Side-chain changes in an antibody Fv against a PTS subunit IIA

The target is the PTS lactose/cellobiose transporter subunit IIA from Bacillota: MSNNEYLTSISMKIIWHSGNARTKANKALDELAEHKFDRAKELMEEARNEIILAHQAQTKIIQEEASGEHYEPSLLFSHAQDTLMTIMSELNITEKLIMLFETLENKR

The starting binder is an antibody Fv: VH: QVQLQESGPGLVKPSQTLSLTCSFSGFSIANLDSAEGWIRQPSGKGLEWLAHIVAGDLAFYNPSLKSRLTISKDTSKNQVSLKITSVTAADTAVYFCAHQNANDENINYWGQGTLVTVSS VL: DIQMTQSTSSLSASVGDRVTITCRASQSINVYFNWYQQKPGKAVKLLIYYATNLASGVPSRFSGSGSGTDYTLTISSLQQEDFATYFCQQSSFESSTFGQGTKLEIK

The predicted pose of the binder on its target:
């Protein structure tokens, strides 16, 4: 597999796992709105696992470049990284929302 | 309205190449978060995943069949194709195309299937 | 390579029964796991995604459970229209594998 074909494969892997993570995070917010805290936390753990897979794929490319591999610039890879970073931020915020709402529920 | 329509030859002789096409309407297969694929079912038997394809012409294949399979996507025609080389009677099955989306897990649509018979 | 095993190929039950269908993965699949319903003459229908999430339009009598290697589809009160074949699926970005199917027959 050429470096360009490999970079395309990694980019699509990042996009796909990031998308799955967002889907799970959105579902967790739906469960949170129904006060199903345990279910929301389960979905966020699953979403975090998806992000781990996406981030590992990105990290591998970065480590290979640092070790001397050469990759051509790629708009698709740039898009994949942007997707990953924005969805990581969404997960972080969602986790904080779950924490906040659980705290409010416990004060009742 | 979302529709998936398989088109195939019906009958194929042994050793020939089986070609299938799935036409999609109601959505675009050019979306980066969509995947399209092929599954088959021999009469009275289970489902066997064959291949799927995502954006960038990135394809994945059932390892046991990989040497005989080619999946391709034509986004300008909104179609996905599958070729199976060197067919035998074991390739007789109903062939389904399917579509799923990474951003909406409820999007998981299958076509009605097309029967392909491999016979002399 | 992940193998999915539905140990029961055919199951008979009466309307109103609670029915359980099981599926085992050869290795942990981290809930990348779906259930499908297939009826003669109809398109295959997604019932459950990510092991426990009910797909849109599926009756609430269907539920999924499990994690790791062991997964279960439950129908809490069997209806006449539930006569069908049920397939489990492991699906990932790079591959997919189906179980052999469990045919649910009405007594």
């Amino acid at each position: 597999m050429s470096n360009n074909e490999y970079l395309t494969s990694i980019s699509m892997k990042i996009i796909w796992h990031s998308g799955n993570a967002r889907t799970k995070a959105n579902k967790a917010l739906d469960e949170l709105a129904e006060h199903k805290f345990d279910r929301a936390k389960e979905l966020m753990e699953e979403a975090r696992n998806e992000i781990i897979l996406a981030h590992q794929a990105q990290t591998k490319i970065i480590q290979e470049e640092a070790s001397g591999e050469h990759y051509e610039p790629s708009l698709l890879f740039s898009h994949a990284q942007d997707t990953l970073m924005t969805i990581m931020s969404e997960l972080n915020i969602t986790e904080k929302l779950i924490m906040l709402f659980e705290t409010l529920e416990n004060k009742r | 309205q979302v529709q998936l329509q398989e088109s195939g030859p019906g009958l194929v002789k042994p050793s020939q190449t089986l070609s299938l096409t799935c036409s999609f309407s109601g959505f675009s297969i050019a979306n980066l978060d969509s995947a399209e694929g092929w599954i088959r079912q021999p009469s009275g038997k289970g489902l066997e995943w064959l291949a799927h394809i995502v954006a960038g012409d990135l394809a994945f294949y059932n390892p046991s069949l990989k040497s005989r399979l080619t999946i391709s996507k034509d986004t300008s025609k909104n179609q996905v194709s599958l070729k199976i080389t060197s067919v035998t009677a074991a390739d007789t099955a109903v062939y389904f195309c399917a579509h799923q989306n990474a951003n909406d897990e409820n999007i998981n649509y299958w076509g009605q299937g097309t029967l392909v018979t491999v016979s002399s | 390579d992940i193998q999915m095993t539905q140990s029961t190929s055919s199951l008979s039950a009466s309307v109103g029964d609670r029915v359980t269908i099981t599926c085992r993965a050869s290795q942990s699949i981290n809930v990348y796991f779906n259930w499908y319903q297939q009826k003669p003459g109809k398109a295959v229908k997604l019932l459950i995604y990510y092991a426990t999430n009910l797909a849109s339009g599926v009756p609430s009598r269907f539920s999924g459970s499990g994690s790791g290697t062991d997964y279960t589809l439950t129908i809490s009160s069997l209806q006449q229209e539930d006569f069908a074949t049920y397939f489990c699926q492991q699906s990932s970005f790079e591959s997919s594998t189906f179980g052999q199917g469990t045919k649910l027959e009405i007594k």

The site is largely helical. In the starting model, target residues M12 and W16 offer a hydrophobic patch to loops from both antibody chains, while N20, T23, R39 and E50 form hydrogen bonds and H79 lies against CDR-H1. Binder residues carry the label VH or VL throughout, and unlabelled residues belong to the target. Numbering is sequential along each chain. No binding has been measured here, and every structure and outcome is a computed prediction. Each candidate is made from, and compared with, the working design, meaning the best one so far.

The first candidate carries VH A102L, in CDR-H3, and there is reason to expect stronger binding. The alanine rests on W16 and makes a backbone hydrogen bond to T23, whereas the leucine reaches M12, a suitably nonpolar partner. The whole pose shifts as well: VH D33 gains a hydrogen bond to H79, VH A35 leaves W16, and VH A55 and VH L58 move from M12 to L76 and T8, respectively. The benefit may therefore come partly from the new seating. This change is carried forward.

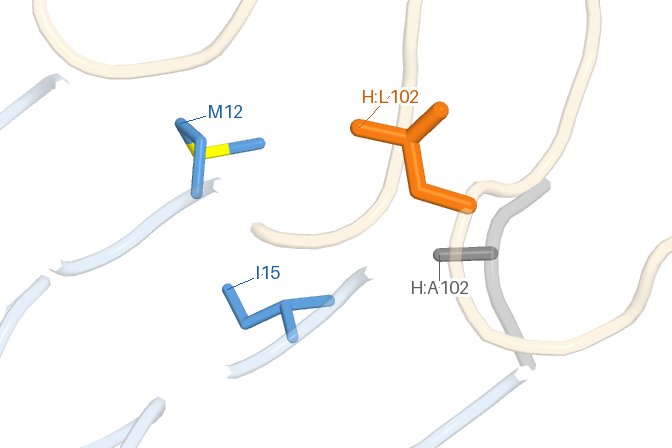
VH A102L near M12 and I15, with the old binder laid onto the new pose, the old side chain gray, the new one orange and target residues blue. The close-ups each come from a single predicted structure, whose polar contacts are dashed; some don't hold up in repeat predictions, and the text doesn't count them.

In our computational screen, VL Y50S, in CDR-L2, is predicted to leave binding about the same. The tyrosine lies against N20 and K24 and hydrogen-bonds to E50, while the serine only grazes T23. Elsewhere, VH L58 regains M12 and VH L102 picks up I15, which may offset the loss. The working design keeps its tyrosine.

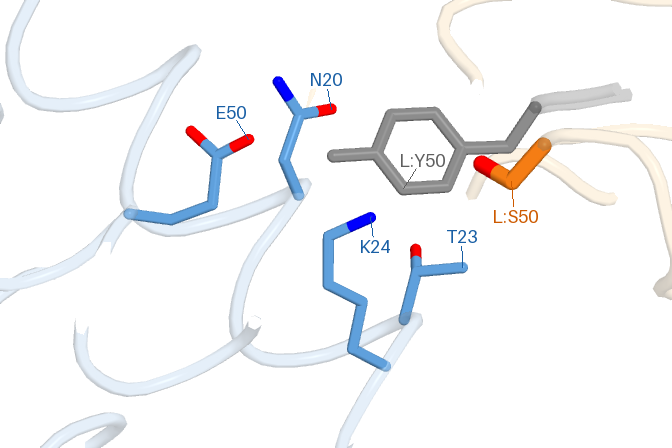
VL Y50S with target residues N20, T23, K24 and E50.

Modelled binding strength for VL S91I, in CDR-L3, seems level with the working design. Both serine and isoleucine only brush W16, so the added hydrophobic bulk apparently finds little to cover. The VH loops gain contacts with M12 and I15, while VL Y50 loses its hydrogen bond to E50. The change is not kept.

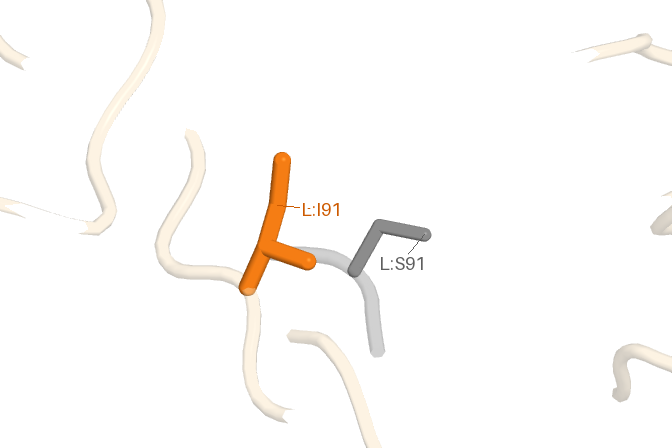
VL S91I, with no target residue close enough to be drawn.

VH E105R, in CDR-H3, is expected to make binding stronger. The glutamate makes only glancing contact with W16, N20 and T23. The arginine lies along W16 and G19 and hydrogen-bonds to N20 and to the backbone of W16. Glycine leaves an open spot on a helix surface, which plausibly lets a long side chain bring its hydrogen-bond donors close. VH contacts with M12 and I15 also appear, although VH L58 leaves T8 and VL Y32 loses its bond to E50. The arginine joins the working design.

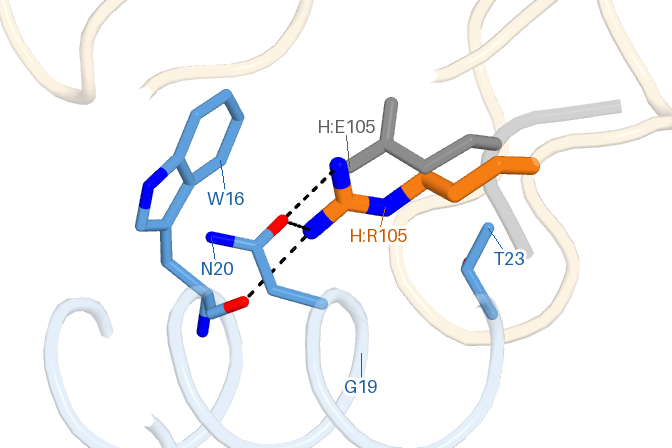
VH E105R with target residues W16, G19, N20 and T23.

For VH N103L, in the same loop, the screen predicts stronger binding. The asparagine hydrogen-bonds to R22 through both side chain and backbone. The leucine keeps the backbone bond and settles against I15 and T83, while VH D33 fits more closely against H79. Covering this nonpolar surface seems to be worth more than the side-chain hydrogen bond, for which water can compete. The change is kept.

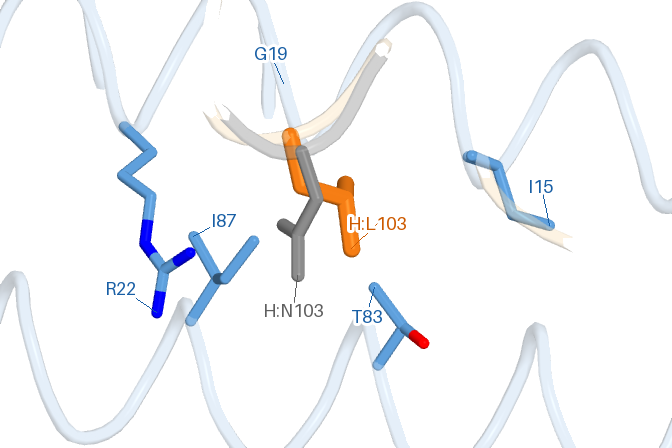
VH N103L with target residues I15, G19, R22, T83 and I87.

With VH V54Y in CDR-H2 and VL V31G in CDR-L1 together, computed binding strength seems higher than for the working design. The tyrosine sits on M12 as the valine does, but offers the methionine a broad aromatic face. The VL glycine gives up a marginal contact with K24, and VH L58 regains T8. The ring is a plausible source of the gain, but neither change is made alone, so the credit cannot be assigned. Both are carried forward.

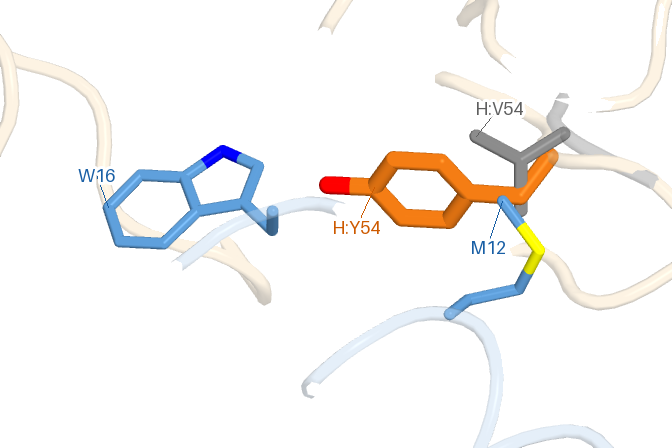
VH V54Y with target residues M12 and W16.

There is reason to expect that VH Y54H weakens binding. The histidine still meets M12, but its smaller, more polar ring is probably a poorer match for methionine. VH L58 loses T8, while VL Y32 gains packing and a hydrogen bond at E50. Notice that a contact can persist while its quality changes. The tyrosine stays.

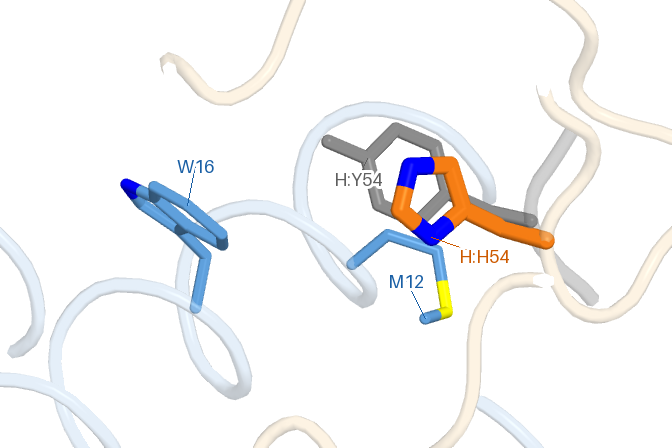
VH Y54H with target residues M12 and W16.

The pairing of VH R105S with VL F93E, in CDR-L3, is predicted to weaken binding greatly. The serine merely skims T23, giving up the arginine's hold on W16, G19 and N20. The phenylalanine spans M12, K13 and W16; the glutamate stays against the latter two and forms a salt bridge with K13, but leaves M12. VH L103 also loses I15, and VL T52 loses a backbone hydrogen bond to K27. The salt bridge evidently cannot repay these losses, though each change's share is unknown. Neither is kept.

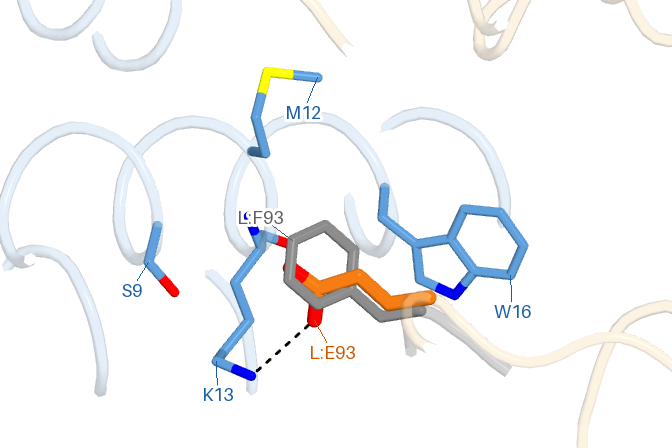
VL F93E with target residues S9, M12, K13 and W16.

Predicted binding for the framework change VL Y49F seems level with the working design. Either ring rests on T23, and the other contacts hold, suggesting that the tyrosine hydroxyl contributes little here. The working design is unchanged.

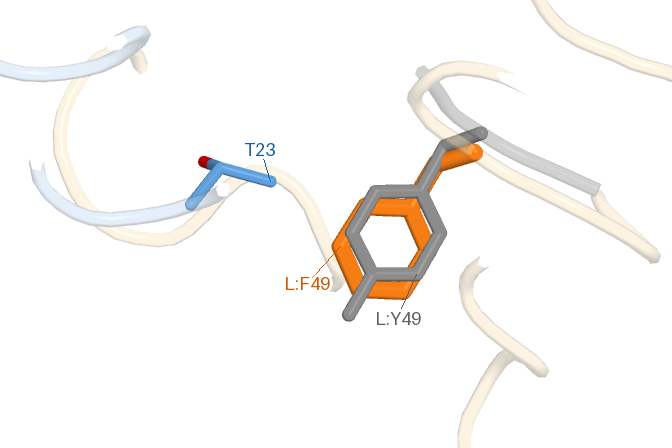
VL Y49F with target residue T23.

The combination of VH R105T and VL F93L is expected to make binding weaker. The leucine preserves the phenylalanine's contacts with M12, K13 and W16, but the threonine lies against T23 without the arginine's hydrogen bonds. Packing of VH D33 against H79 and of VH L58 against T8 is lost, as is the bond from VL T52 to K27. The setback is smaller than with serine and glutamate, which fits a preference for a hydrophobic residue at VL 93, although both positions differ between these candidates. The pair is set aside.

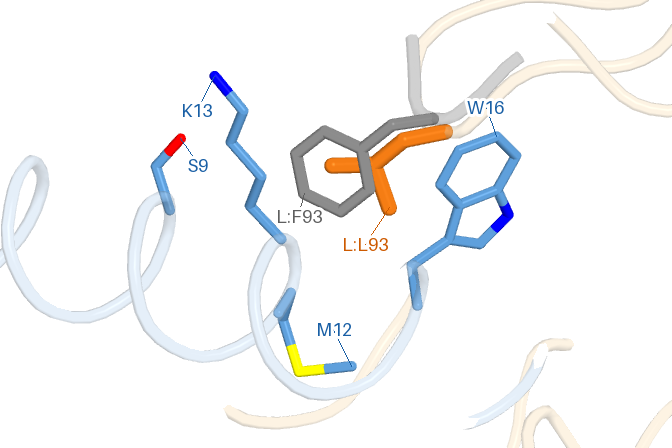
VL F93L with target residues S9, M12, K13 and W16.

In the screen, VH R105P together with VL N53S, in CDR-L2, is predicted to weaken binding. Proline touches T23 but has no donor to replace the arginine's bonds to W16 and N20, and the shorter serine scarcely reaches K27, where the asparagine rests. VL Y32 takes over N20 from VL Y50, which gains a hydrogen bond to E46, and VH contacts with T8 and I15 disappear. Either change could contribute, and neither is retained.

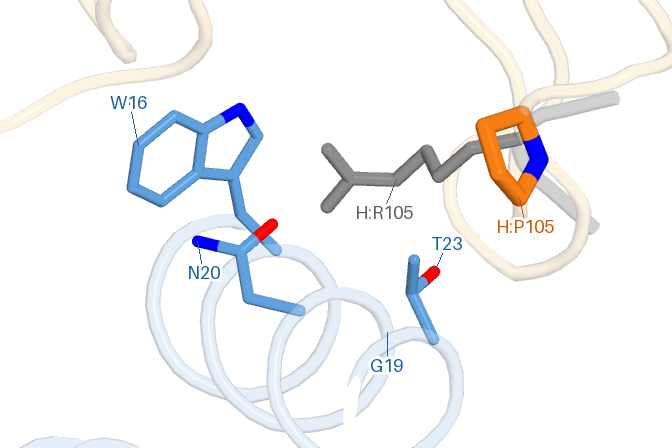
VH R105P with target residues W16, G19, N20 and T23.

Modelled affinity for VH S34Y, in CDR-H1, seems about equal to that of the working design. Neither residue makes lasting contact with the target, a reminder that a CDR position need not be an interface position. The serine remains.

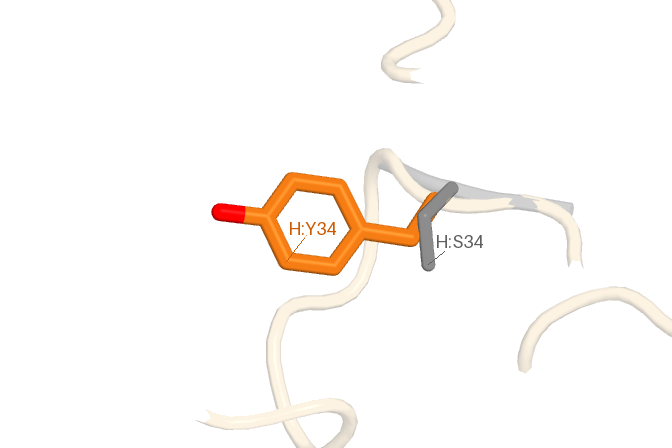
VH S34Y, with no target residue near enough to be drawn.

VL S92T, in CDR-L3, is expected to make binding neither stronger nor weaker. Both residues sit at the fringe of W16, and the extra methyl group adds no contact. The change is not adopted.

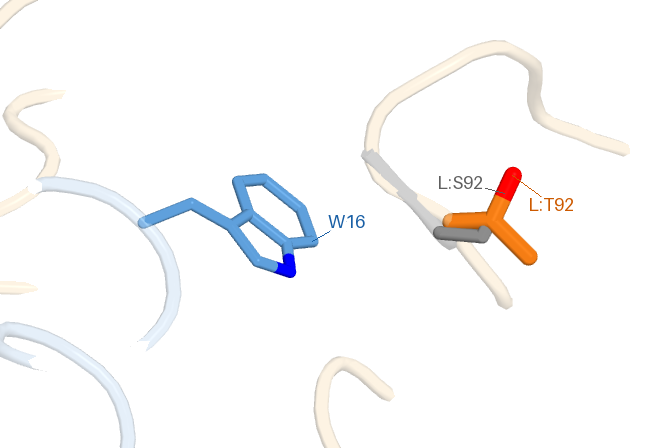
VL S92T with target residue W16.

For VL Y50N combined with VL S91G, the screen predicts essentially unchanged binding. The asparagine keeps T23 but gives up the tyrosine's contacts with N20 and K24 and its hydrogen bond to E50. The glycine, like the serine, only grazes W16, and VH L58 leaves T8. The contacts do not explain why these losses cost so little, but the result agrees with VL Y50S. The working design stands.

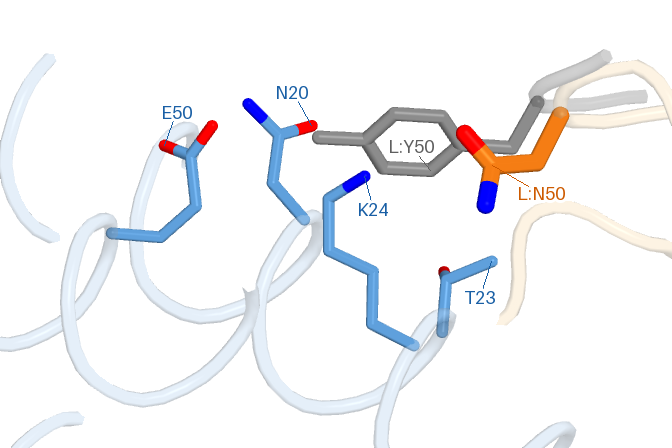
VL Y50N with target residues N20, T23, K24 and E50.

With VH E36S, in CDR-H1, and VH R105P, computed binding strength seems lower than for the working design. Neither residue at VH 36 engages the target steadily. The proline again trades the arginine's contacts for T23, and VL Y32 moves against N20. Losing the arginine is the likelier cause, as every candidate that removes it fares worse, but an indirect effect of VH E36S cannot be excluded. Both changes are dropped.

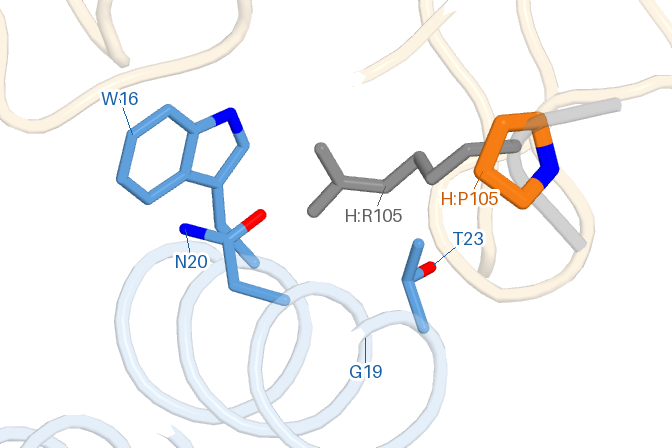
VH R105P beside target residues W16, G19, N20 and T23.

There is reason to expect that VH D33T, in CDR-H1, combined with VL S92V makes binding weaker. The aspartate lies against H79 and hydrogen-bonds to it, whereas the threonine touches I15 instead. The valine is as peripheral to W16 as the serine, and VL N53 gains a bond to the backbone of T23. The lost pairing of carboxylate and histidine is a reasonable explanation, though no candidate isolates it. The pair is not kept.

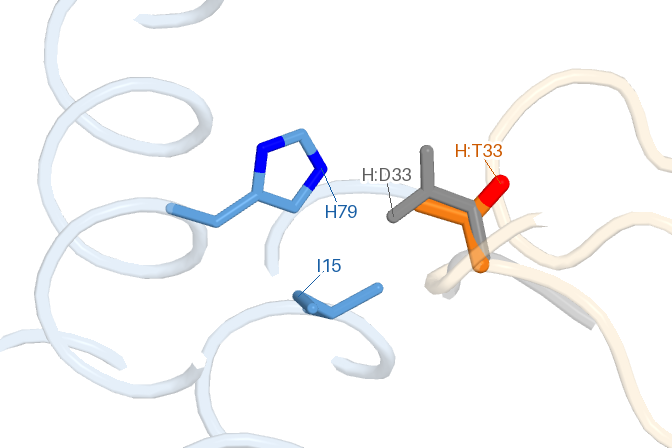
VH D33T with target residues I15 and H79.

In our screen, VH Y54E is predicted to weaken binding sharply. The tyrosine covers M12, but with glutamate the binder cannot be placed reliably on the target, so there are no new contacts to interpret. A charge beside the hydrophobic patch would be costly to strip of water, which fits the milder setback with histidine. The tyrosine is retained.

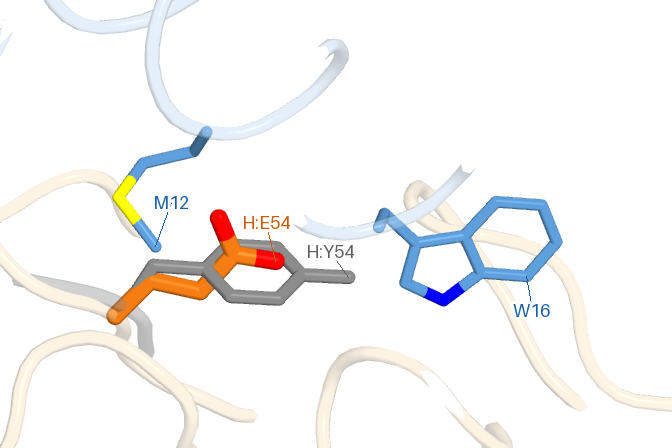
VH Y54E laid onto the earlier design's pose, with target residues M12 and W16.

The best design overall carries VH V54Y, VH A102L, VH N103L, VH E105R and VL V31G, and is predicted to bind far more strongly than the start: VH: QVQLQESGPGLVKPSQTLSLTCSFSGFSIANLDSAEGWIRQPSGKGLEWLAHIYAGDLAFYNPSLKSRLTISKDTSKNQVSLKITSVTAADTAVYFCAHQNLLDRNINYWGQGTLVTVSS VL: DIQMTQSTSSLSASVGDRVTITCRASQSINGYFNWYQQKPGKAVKLLIYYATNLASGVPSRFSGSGSGTDYTLTISSLQQEDFATYFCQQSSFESSTFGQGTKLEIK

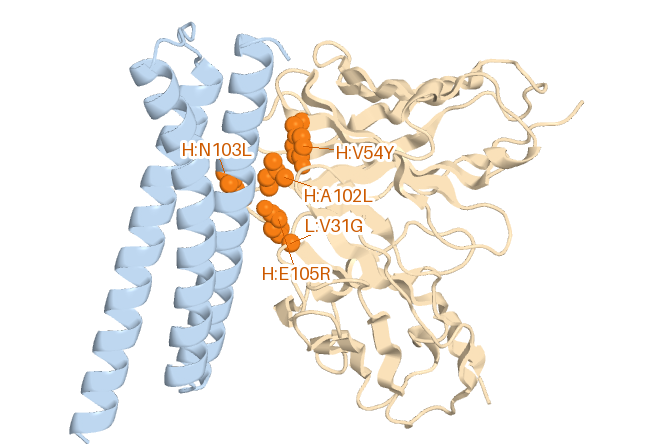
The whole final complex, with the target pale blue, the binder pale orange and side chains that differ from the start as orange spheres.

Against this target, the predictions favor hydrophobic cover over M12, I15 and W16. Leucines at VH 102 and VH 103 supply it from CDR-H3, supported by tyrosine at VH 54, leucine at VH 58 and, on the evidence of paired changes, a large nonpolar residue such as phenylalanine at VL 93. Around that patch they favor specific polar partners: arginine at VH 105 for N20 and the backbone of W16, and probably aspartate at VH 33 for H79.

The substitutions tried at VH 34, VL 49, VL 50 and VL 91, like threonine at VL 92, make little predicted difference, even where they remove visible contacts. What the predictions argue against is a polar or charged replacement beside M12, at VH 54 and probably VL 93, and a short or acidic side chain in place of the arginine at VH 105.